# Substitutions in a minibinder against DNA protection during starvation protein 2

Target sequence: MNQTAAALTTDAKTAIADALNQCVAETAVTTMLAQNFHWNVKGMGFGPLHDLFQKIYEDHFVAQDDLAERIRALDVHAEGMLAGMLKRSKINEHDGHANDKEMIRIMMEAQETLASTIAGAGQLAADHGDTLTEDLCIARGTEHEKFAWFLRAHLAG

Starting binder, 64 residues: RIYTLEEEAAEGSRLIRRMLARGPKMTPKDRESIEEIKEFMEARGYTFDEKKGRFIPIEEYEAQ

Here is the predicted structure of the unmutated complex.
Amino acid sequence: MNQTAAALTTDAKTAIADALNQCVAETAVTTMLAQNFHWNVKGMGFGPLHDLFQKIYEDHFVAQDDLAERIRALDVHAEGMLAGMLKRSKINEHDGHANDKEMIRIMMEAQETLASTIAGAGQLAADHGDTLTEDLCIARGTEHEKFAWFLRAHLAG
Amino acid sequence: RIYTLEEEAAEGSRLIRRMLARGPKMTPKDRESIEEIKEFMEARGYTFDEKKGRFIPIEEYEAQ
């Protein structure tokens, strides 16, 4: 299967990159959401949750660059304005006034939304034979499922 | 809904198997994630049995 950007049509590059720009936007919003929760988490789960939220935003900060660089490899502009990211994102900001269980639920839902968004981008890439984008999306999706799993486990106990 | 610890162990096992299934494509990040999942479950009394490809209670593993 051809994996290079040079083999893709301009229409395919545009469509895939638009899907990846959605992923960048949602990853960026979730990065800040995790950092906000890291600052503000309280309760019985403070230590482990404080650490988990930090692991999430550190992972997601790096992931933004990985996704944006793939957009540039497709010769499309990566969208880096905060206002644009918020407008694209299906994941909402939160003011950080929540107890530990609500923070867990909000972040778990954000991870599930991200996993869904990245899976859509991965399927679109697969449909066009863009194996490099597909592989990136599979790797990101696995990370989001892992984080949702960690969050769910903390919610249980 | 709230999952049991056994259900969480089963899901953790599935995630590790998915990463291991990548074979030559497995990345340092995948290996870090596997270790994170293992550490989380070990703190909760489960160890990953490489032969069975799943988490089992530590006392069961030690009895083998």

The site is a helical surface of the target, where W149, F150 and A153 form a nonpolar patch flanked by charged E143, E145, K146 and R152. The binder faces it with two helices and its N-terminal loop. All structures and binding effects here are computed, not measured.

Each variant is built on and compared with the baseline, the best design so far. Substitutions always refer to the binder.

## E8→K/L15→S

Q: Would you keep the E8→K/L15→S variant or drop it?

A: Drop it; predicted binding suffers badly. Both positions lie in helix 1, where E8 hydrogen-bonds to target W149 and L15 rests against target E145, K146 and W149. The variant has no reliable modelled placement, so neither substitution can be singled out.

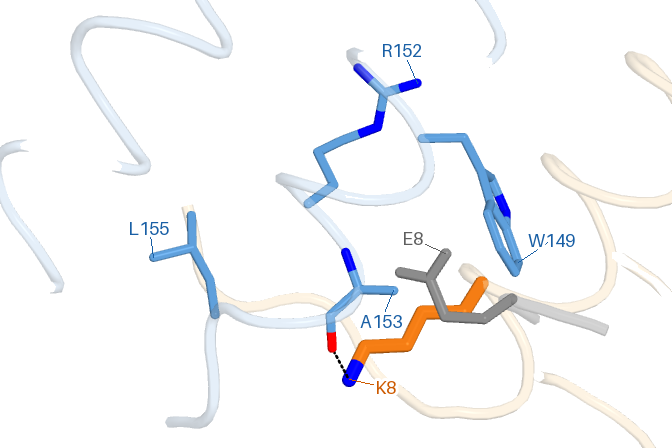
E8→K near target W149, R152, A153 and L155, with the old side chain gray, the new orange and target residues blue. Each close-up shows one of several predicted models, with close polar atoms joined by dashes; the text follows the consensus of the predictions, so the two can differ.

## E8→L/L15→I

Q: Should I expect E8→L/L15→I to leave binding intact, or change it?

A: Expect a change for the better. L8 keeps the backbone hydrogen bond to target W149 and lies against W149, A153 and A156, while I15 touches only W149. Leucine plausibly suits this nonpolar patch better than glutamate, though either substitution could contribute. Both enter the baseline.

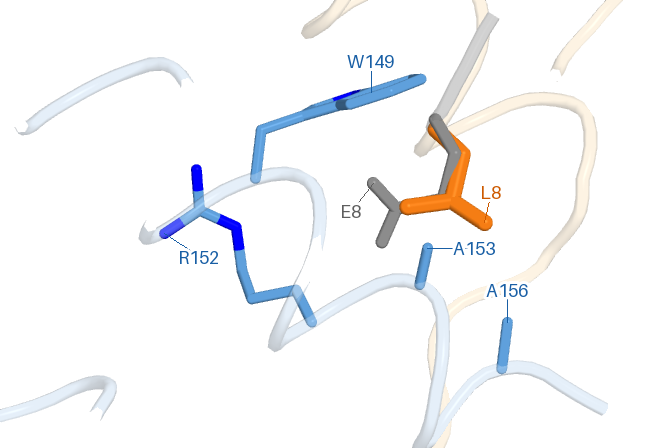
E8→L near target W149, R152, A153 and A156.

## E11→W/K25→R

Q: Does E11→W/K25→R strengthen the binder's hold?

A: Yes, predicted binding strengthens. In helix 1, E11 only grazes the target, whereas W11 spreads across target E145, A148, W149 and R152 and hydrogen-bonds to E145. In the loop, R25 turns a marginal contact with target D135 into a salt bridge. Either may help, and both are carried forward.

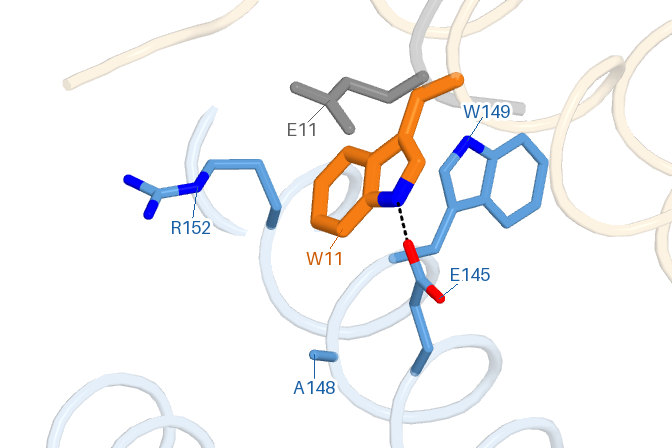
E11→W near target E145, A148, W149 and R152.

## I15→V

Q: My colleague thinks I15→V binds more poorly than the baseline. Is that the prediction?

A: Yes, by a wide margin. In the current baseline, I15 meets target E145, K146 and W149. Valine, one carbon smaller, loses W149, suggesting that reaching this ring matters.

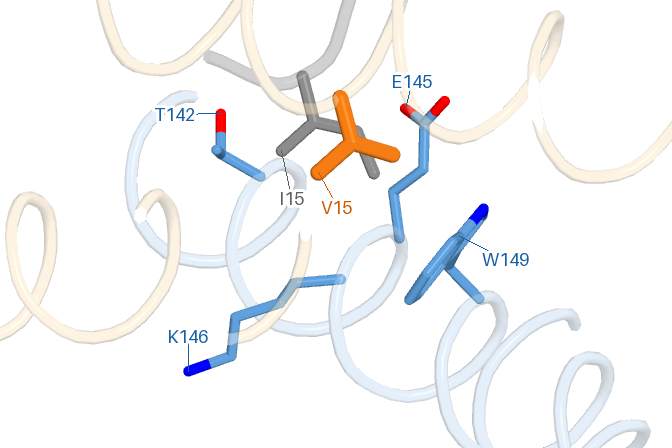
I15→V near target T142, E145, K146 and W149.

## M19→S

Q: Would you keep M19→S or drop it?

A: Drop it; modelled binding suffers. M19, in helix 1, leans on target T142. Serine hardly reaches it, probably leaving that surface uncovered.

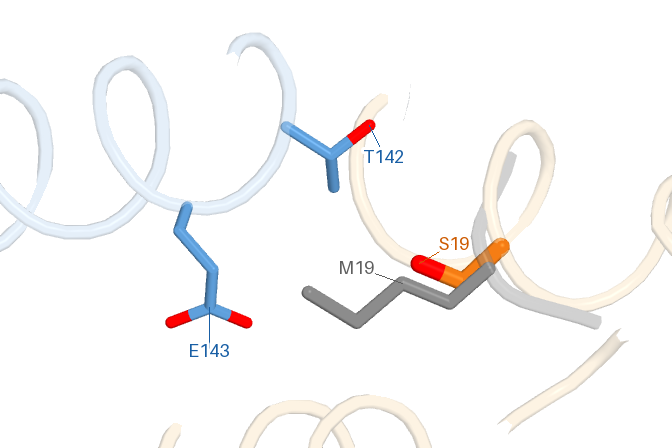
M19→S near target T142 and E143.

## G12→F/F40→Y

Q: Should I expect G12→F/F40→Y to change binding?

A: Expect it to get much worse. In helix 1, G12 just brushes target W149, while F12 presses on W149 and F150. In helix 2, F40 covers target W149, F150 and A153, but Y40 retains only F150. Binder R1, L8 and W11 lose hydrogen bonds, so added bulk may be displacing the interface.

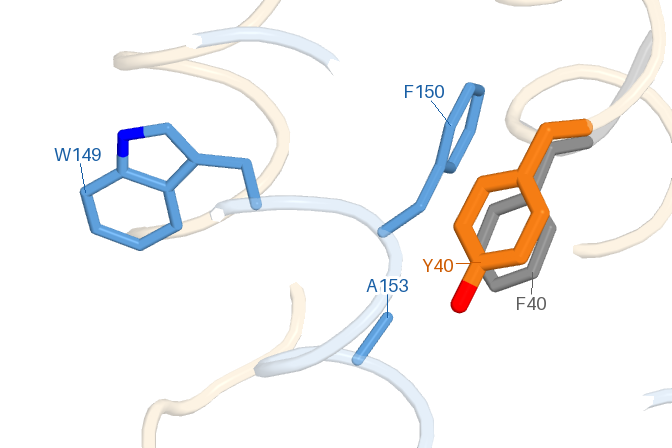
F40→Y near target W149, F150 and A153.

## I37→L/F40→L

Q: Does I37→L/F40→L tighten the binder's grip?

A: No, predicted binding gets much weaker. Both helix 2 leucines still touch target W149 and F150, but position 37 loses K146 and position 40 loses A153. Shape seems to matter as well as hydrophobicity, though the two effects cannot be separated.

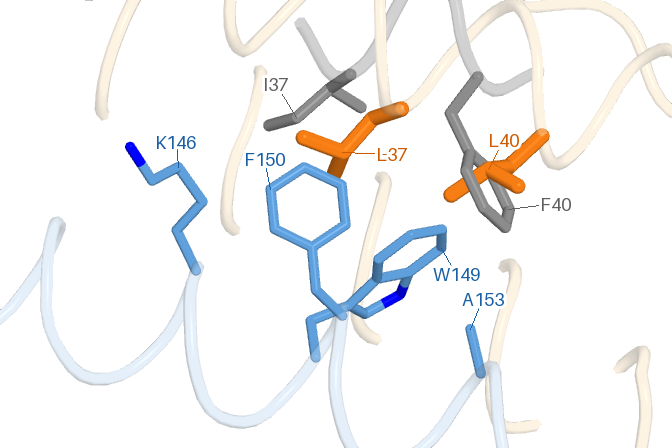
I37→L/F40→L near target K146, W149, F150 and A153.

## F40→K

Q: Is my colleague right that F40→K should bind more poorly?

A: Yes, far more poorly in the prediction. Lysine still lies along target W149 and F150 but misses A153. A flexible, charged chain is probably a poor replacement for a flat ring on this patch.

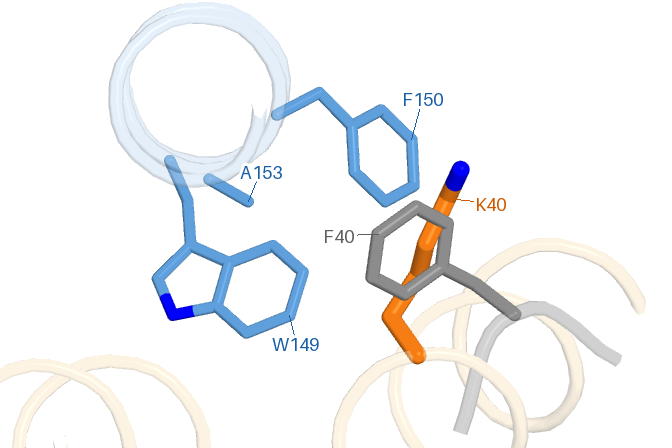
F40→K near target W149, F150 and A153.

## L8→W/R14→Q

Q: Keep L8→W/R14→Q, or drop it?

A: Drop it; computed binding falls sharply. W8 makes leucine's contacts with target W149 and A153, and position 14, in helix 1, has no stable partner before or after. Binder I2 leaves target A156, but the contacts hardly explain so large a loss.

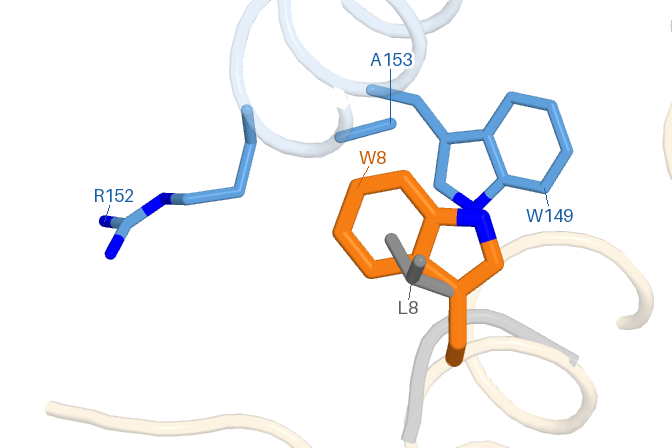
L8→W near target W149, R152 and A153.

## L8→M

Q: Should I expect L8→M to leave binding intact?

A: Yes, predicted binding is essentially intact. Methionine preserves the contacts with target W149 and A153 and adds R152. A similarly sized nonpolar chain appears to serve equally well, and the baseline keeps L8.

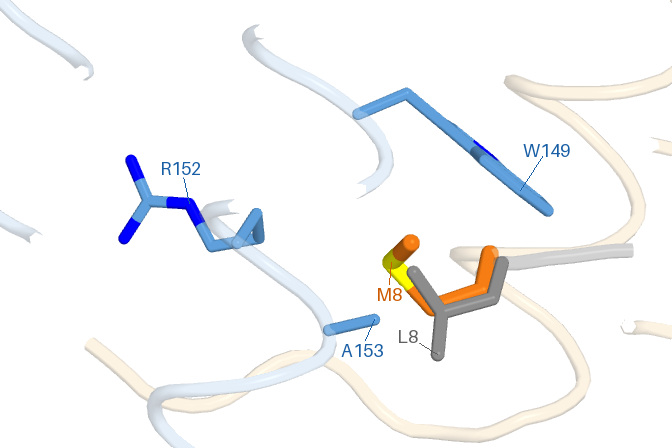
L8→M near target W149, R152 and A153.

## R14→H/E36→V

Q: Does R14→H/E36→V strengthen binding?

A: No, modelled binding weakens greatly. H14 gains only a glancing contact with target E145. In helix 2, V36 still touches target F150 but cannot form glutamate's salt bridge with K146. That loss is a plausible cause, although H14 may contribute.

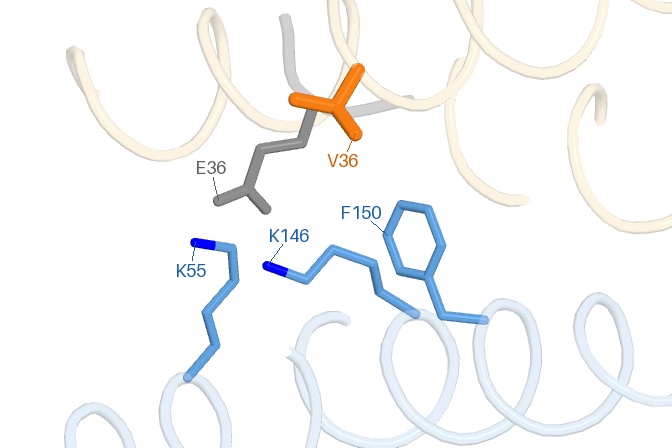
E36→V near target K55, K146 and F150.

## I37→P

Q: My colleague predicts poorer binding for I37→P. Do you agree?

A: Yes, the prediction is much poorer. P37 touches target K146, W149 and F150 just as isoleucine does, so its own contacts offer no explanation. Proline lacks a backbone NH and may distort helix 2.

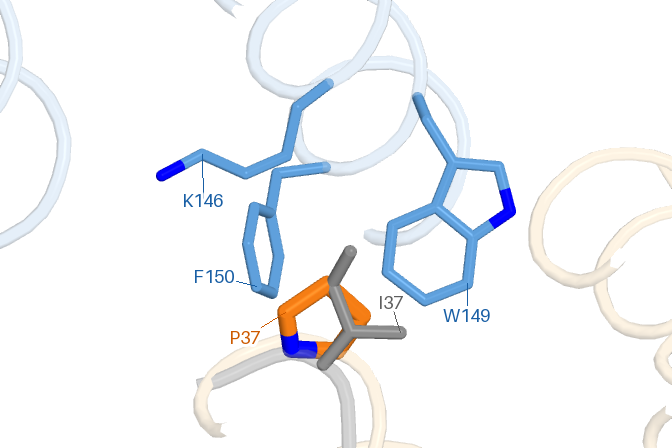
I37→P near target K146, W149 and F150.

## I15→L/E36→D

Q: Would you keep I15→L/E36→D?

A: Drop it; predicted binding suffers heavily. L15 holds target E145 and W149 but loses K146. D36 keeps its negative charge yet loses the salt bridge to K146, presumably because it is shorter. Either substitution could be responsible.

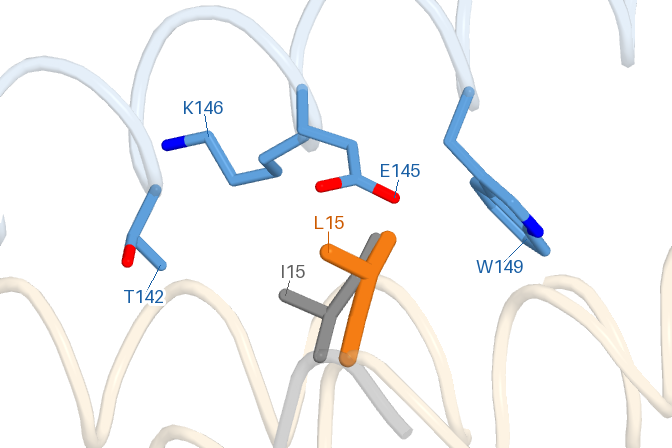
I15→L near target T142, E145, K146 and W149.

## G12→M

Q: Should I expect G12→M to leave binding intact, or change it?

A: Expect a large change for the worse. Methionine adds contact with target W149 and F150, but binder R1, L8 and W11 lose the same hydrogen bonds as with G12→F/F40→Y. Glycine likely leaves room for the helix to sit close.

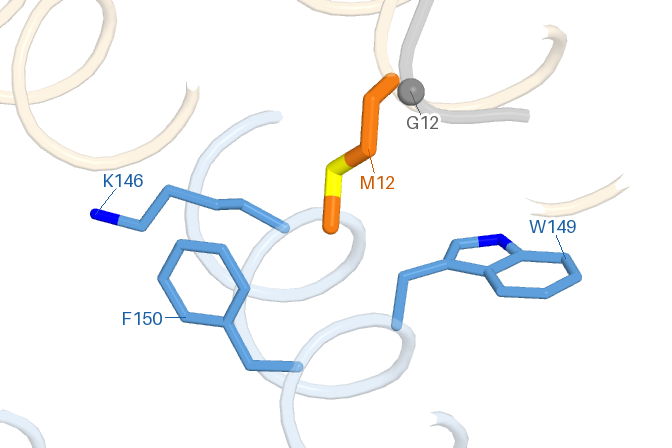
G12→M near target K146, W149 and F150.

## Y3→E/E36→S

Q: Does Y3→E/E36→S strengthen the binder's hold?

A: No, computed binding gets weaker. In the N-terminal loop, E3 keeps tyrosine's contact with target R152 and adds a salt bridge, while S36 gives up the one to target K146. The exchange apparently does not pay.

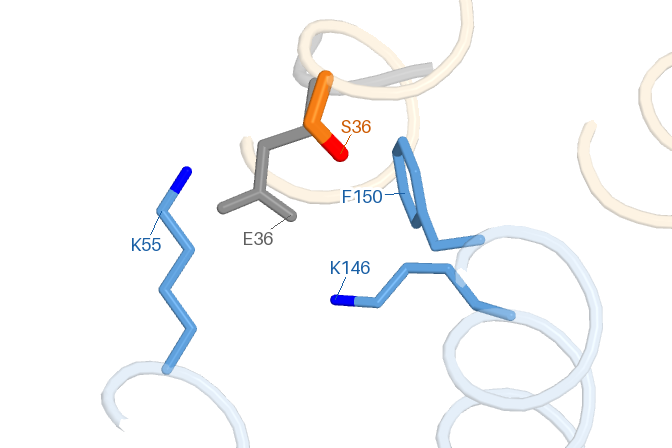
E36→S near target K55, K146 and F150.

## K29→N/E36→V

Q: Does K29→N/E36→V bind more poorly, as my colleague suspects?

A: Yes, predicted binding is far poorer. In helix 2, K29 pairs with target D59 but sits near the like charge of K146. N29 gives up both and hydrogen-bonds to target E143, while V36 again lacks the K146 bridge. Two salt bridges disappear together, so their separate costs are unknown.

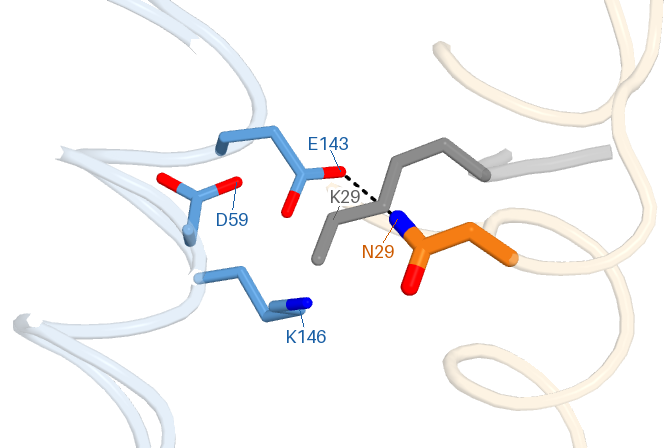
K29→N near target D59, E143 and K146.

## M19→F

Q: Would you keep M19→F or drop it?

A: Keep it; predicted binding improves. Phenylalanine retains methionine's contact with target T142 and extends to E143, while binder R22 settles against target A139. Given the serine result, covering more surface here seems helpful. F19 joins the baseline.

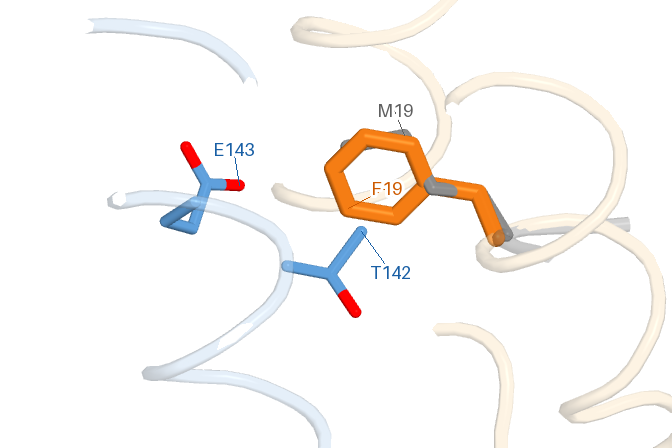
M19→F near target T142 and E143.

## L8→A

Q: Should I expect L8→A to change binding?

A: Expect it to worsen. Alanine keeps the backbone hydrogen bond to target W149 but no longer nestles against W149 and A153. Leucine's side chain therefore seems to contribute in its own right.

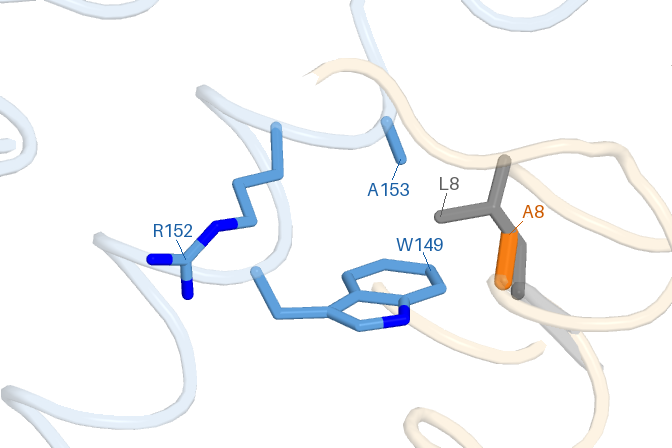
L8→A near target W149, R152 and A153.

## R1→K/Y3→L

Q: Does R1→K/Y3→L strengthen binding?

A: No, predicted binding stays roughly where it was. K1 loses arginine's backbone hydrogen bond to target R152, while L3 rests on R152 as tyrosine does. This loop appears fairly tolerant, and the baseline is unchanged.

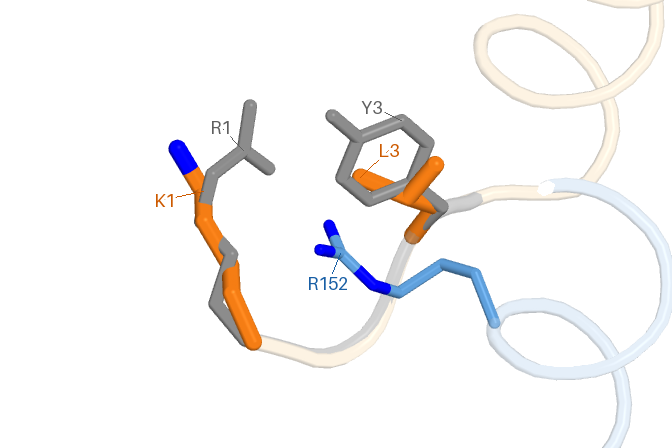
R1→K/Y3→L near target R152.

## What this target wants from a binder

The best design carries E8→L/E11→W/L15→I/M19→F/K25→R and is predicted to bind far better than the start, with a confidently modelled interface.

Final binder: RIYTLEELAAWGSRIIRRFLARGPRMTPKDRESIEEIKEFMEARGYTFDEKKGRFIPIEEYEAQ

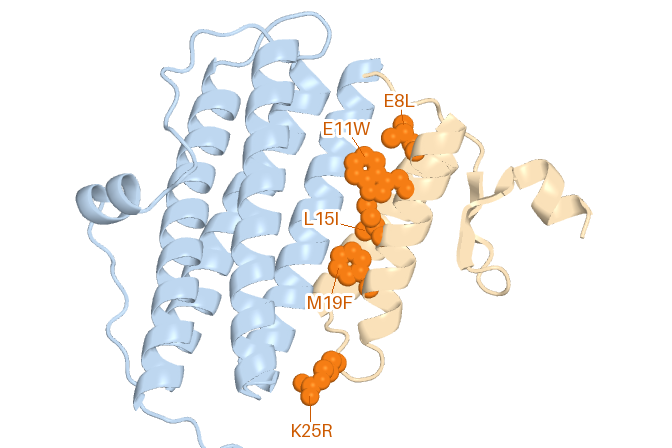
The final complex, target pale blue and binder pale orange, with side chains that differ from the start as orange spheres.

The predictions favor nonpolar side chains fitted closely around target W149 and its neighbors: leucine or methionine at binder position 8, isoleucine at 15 and 37, and phenylalanine at 40. Tryptophan at 11 covers further surface, though it is tested only alongside R25. Phenylalanine at 19 extends the interface over target T142 and E143.

Around this core, the predictions favor complementary charges. Binder E36 pairs with target K55 and K146, and every variant replacing it fares worse, although each carries a second substitution. Binder K29 pairs with target D59, and R18 with E145. In the final model, target D135 pairs with binder R22 rather than R25, leaving the value of R25 uncertain.

The predictions argue against bulk at position 12, smaller side chains at 8, 15 or 19, proline at 37 and lysine at 40. Added contacts seem to help only when the existing fit survives.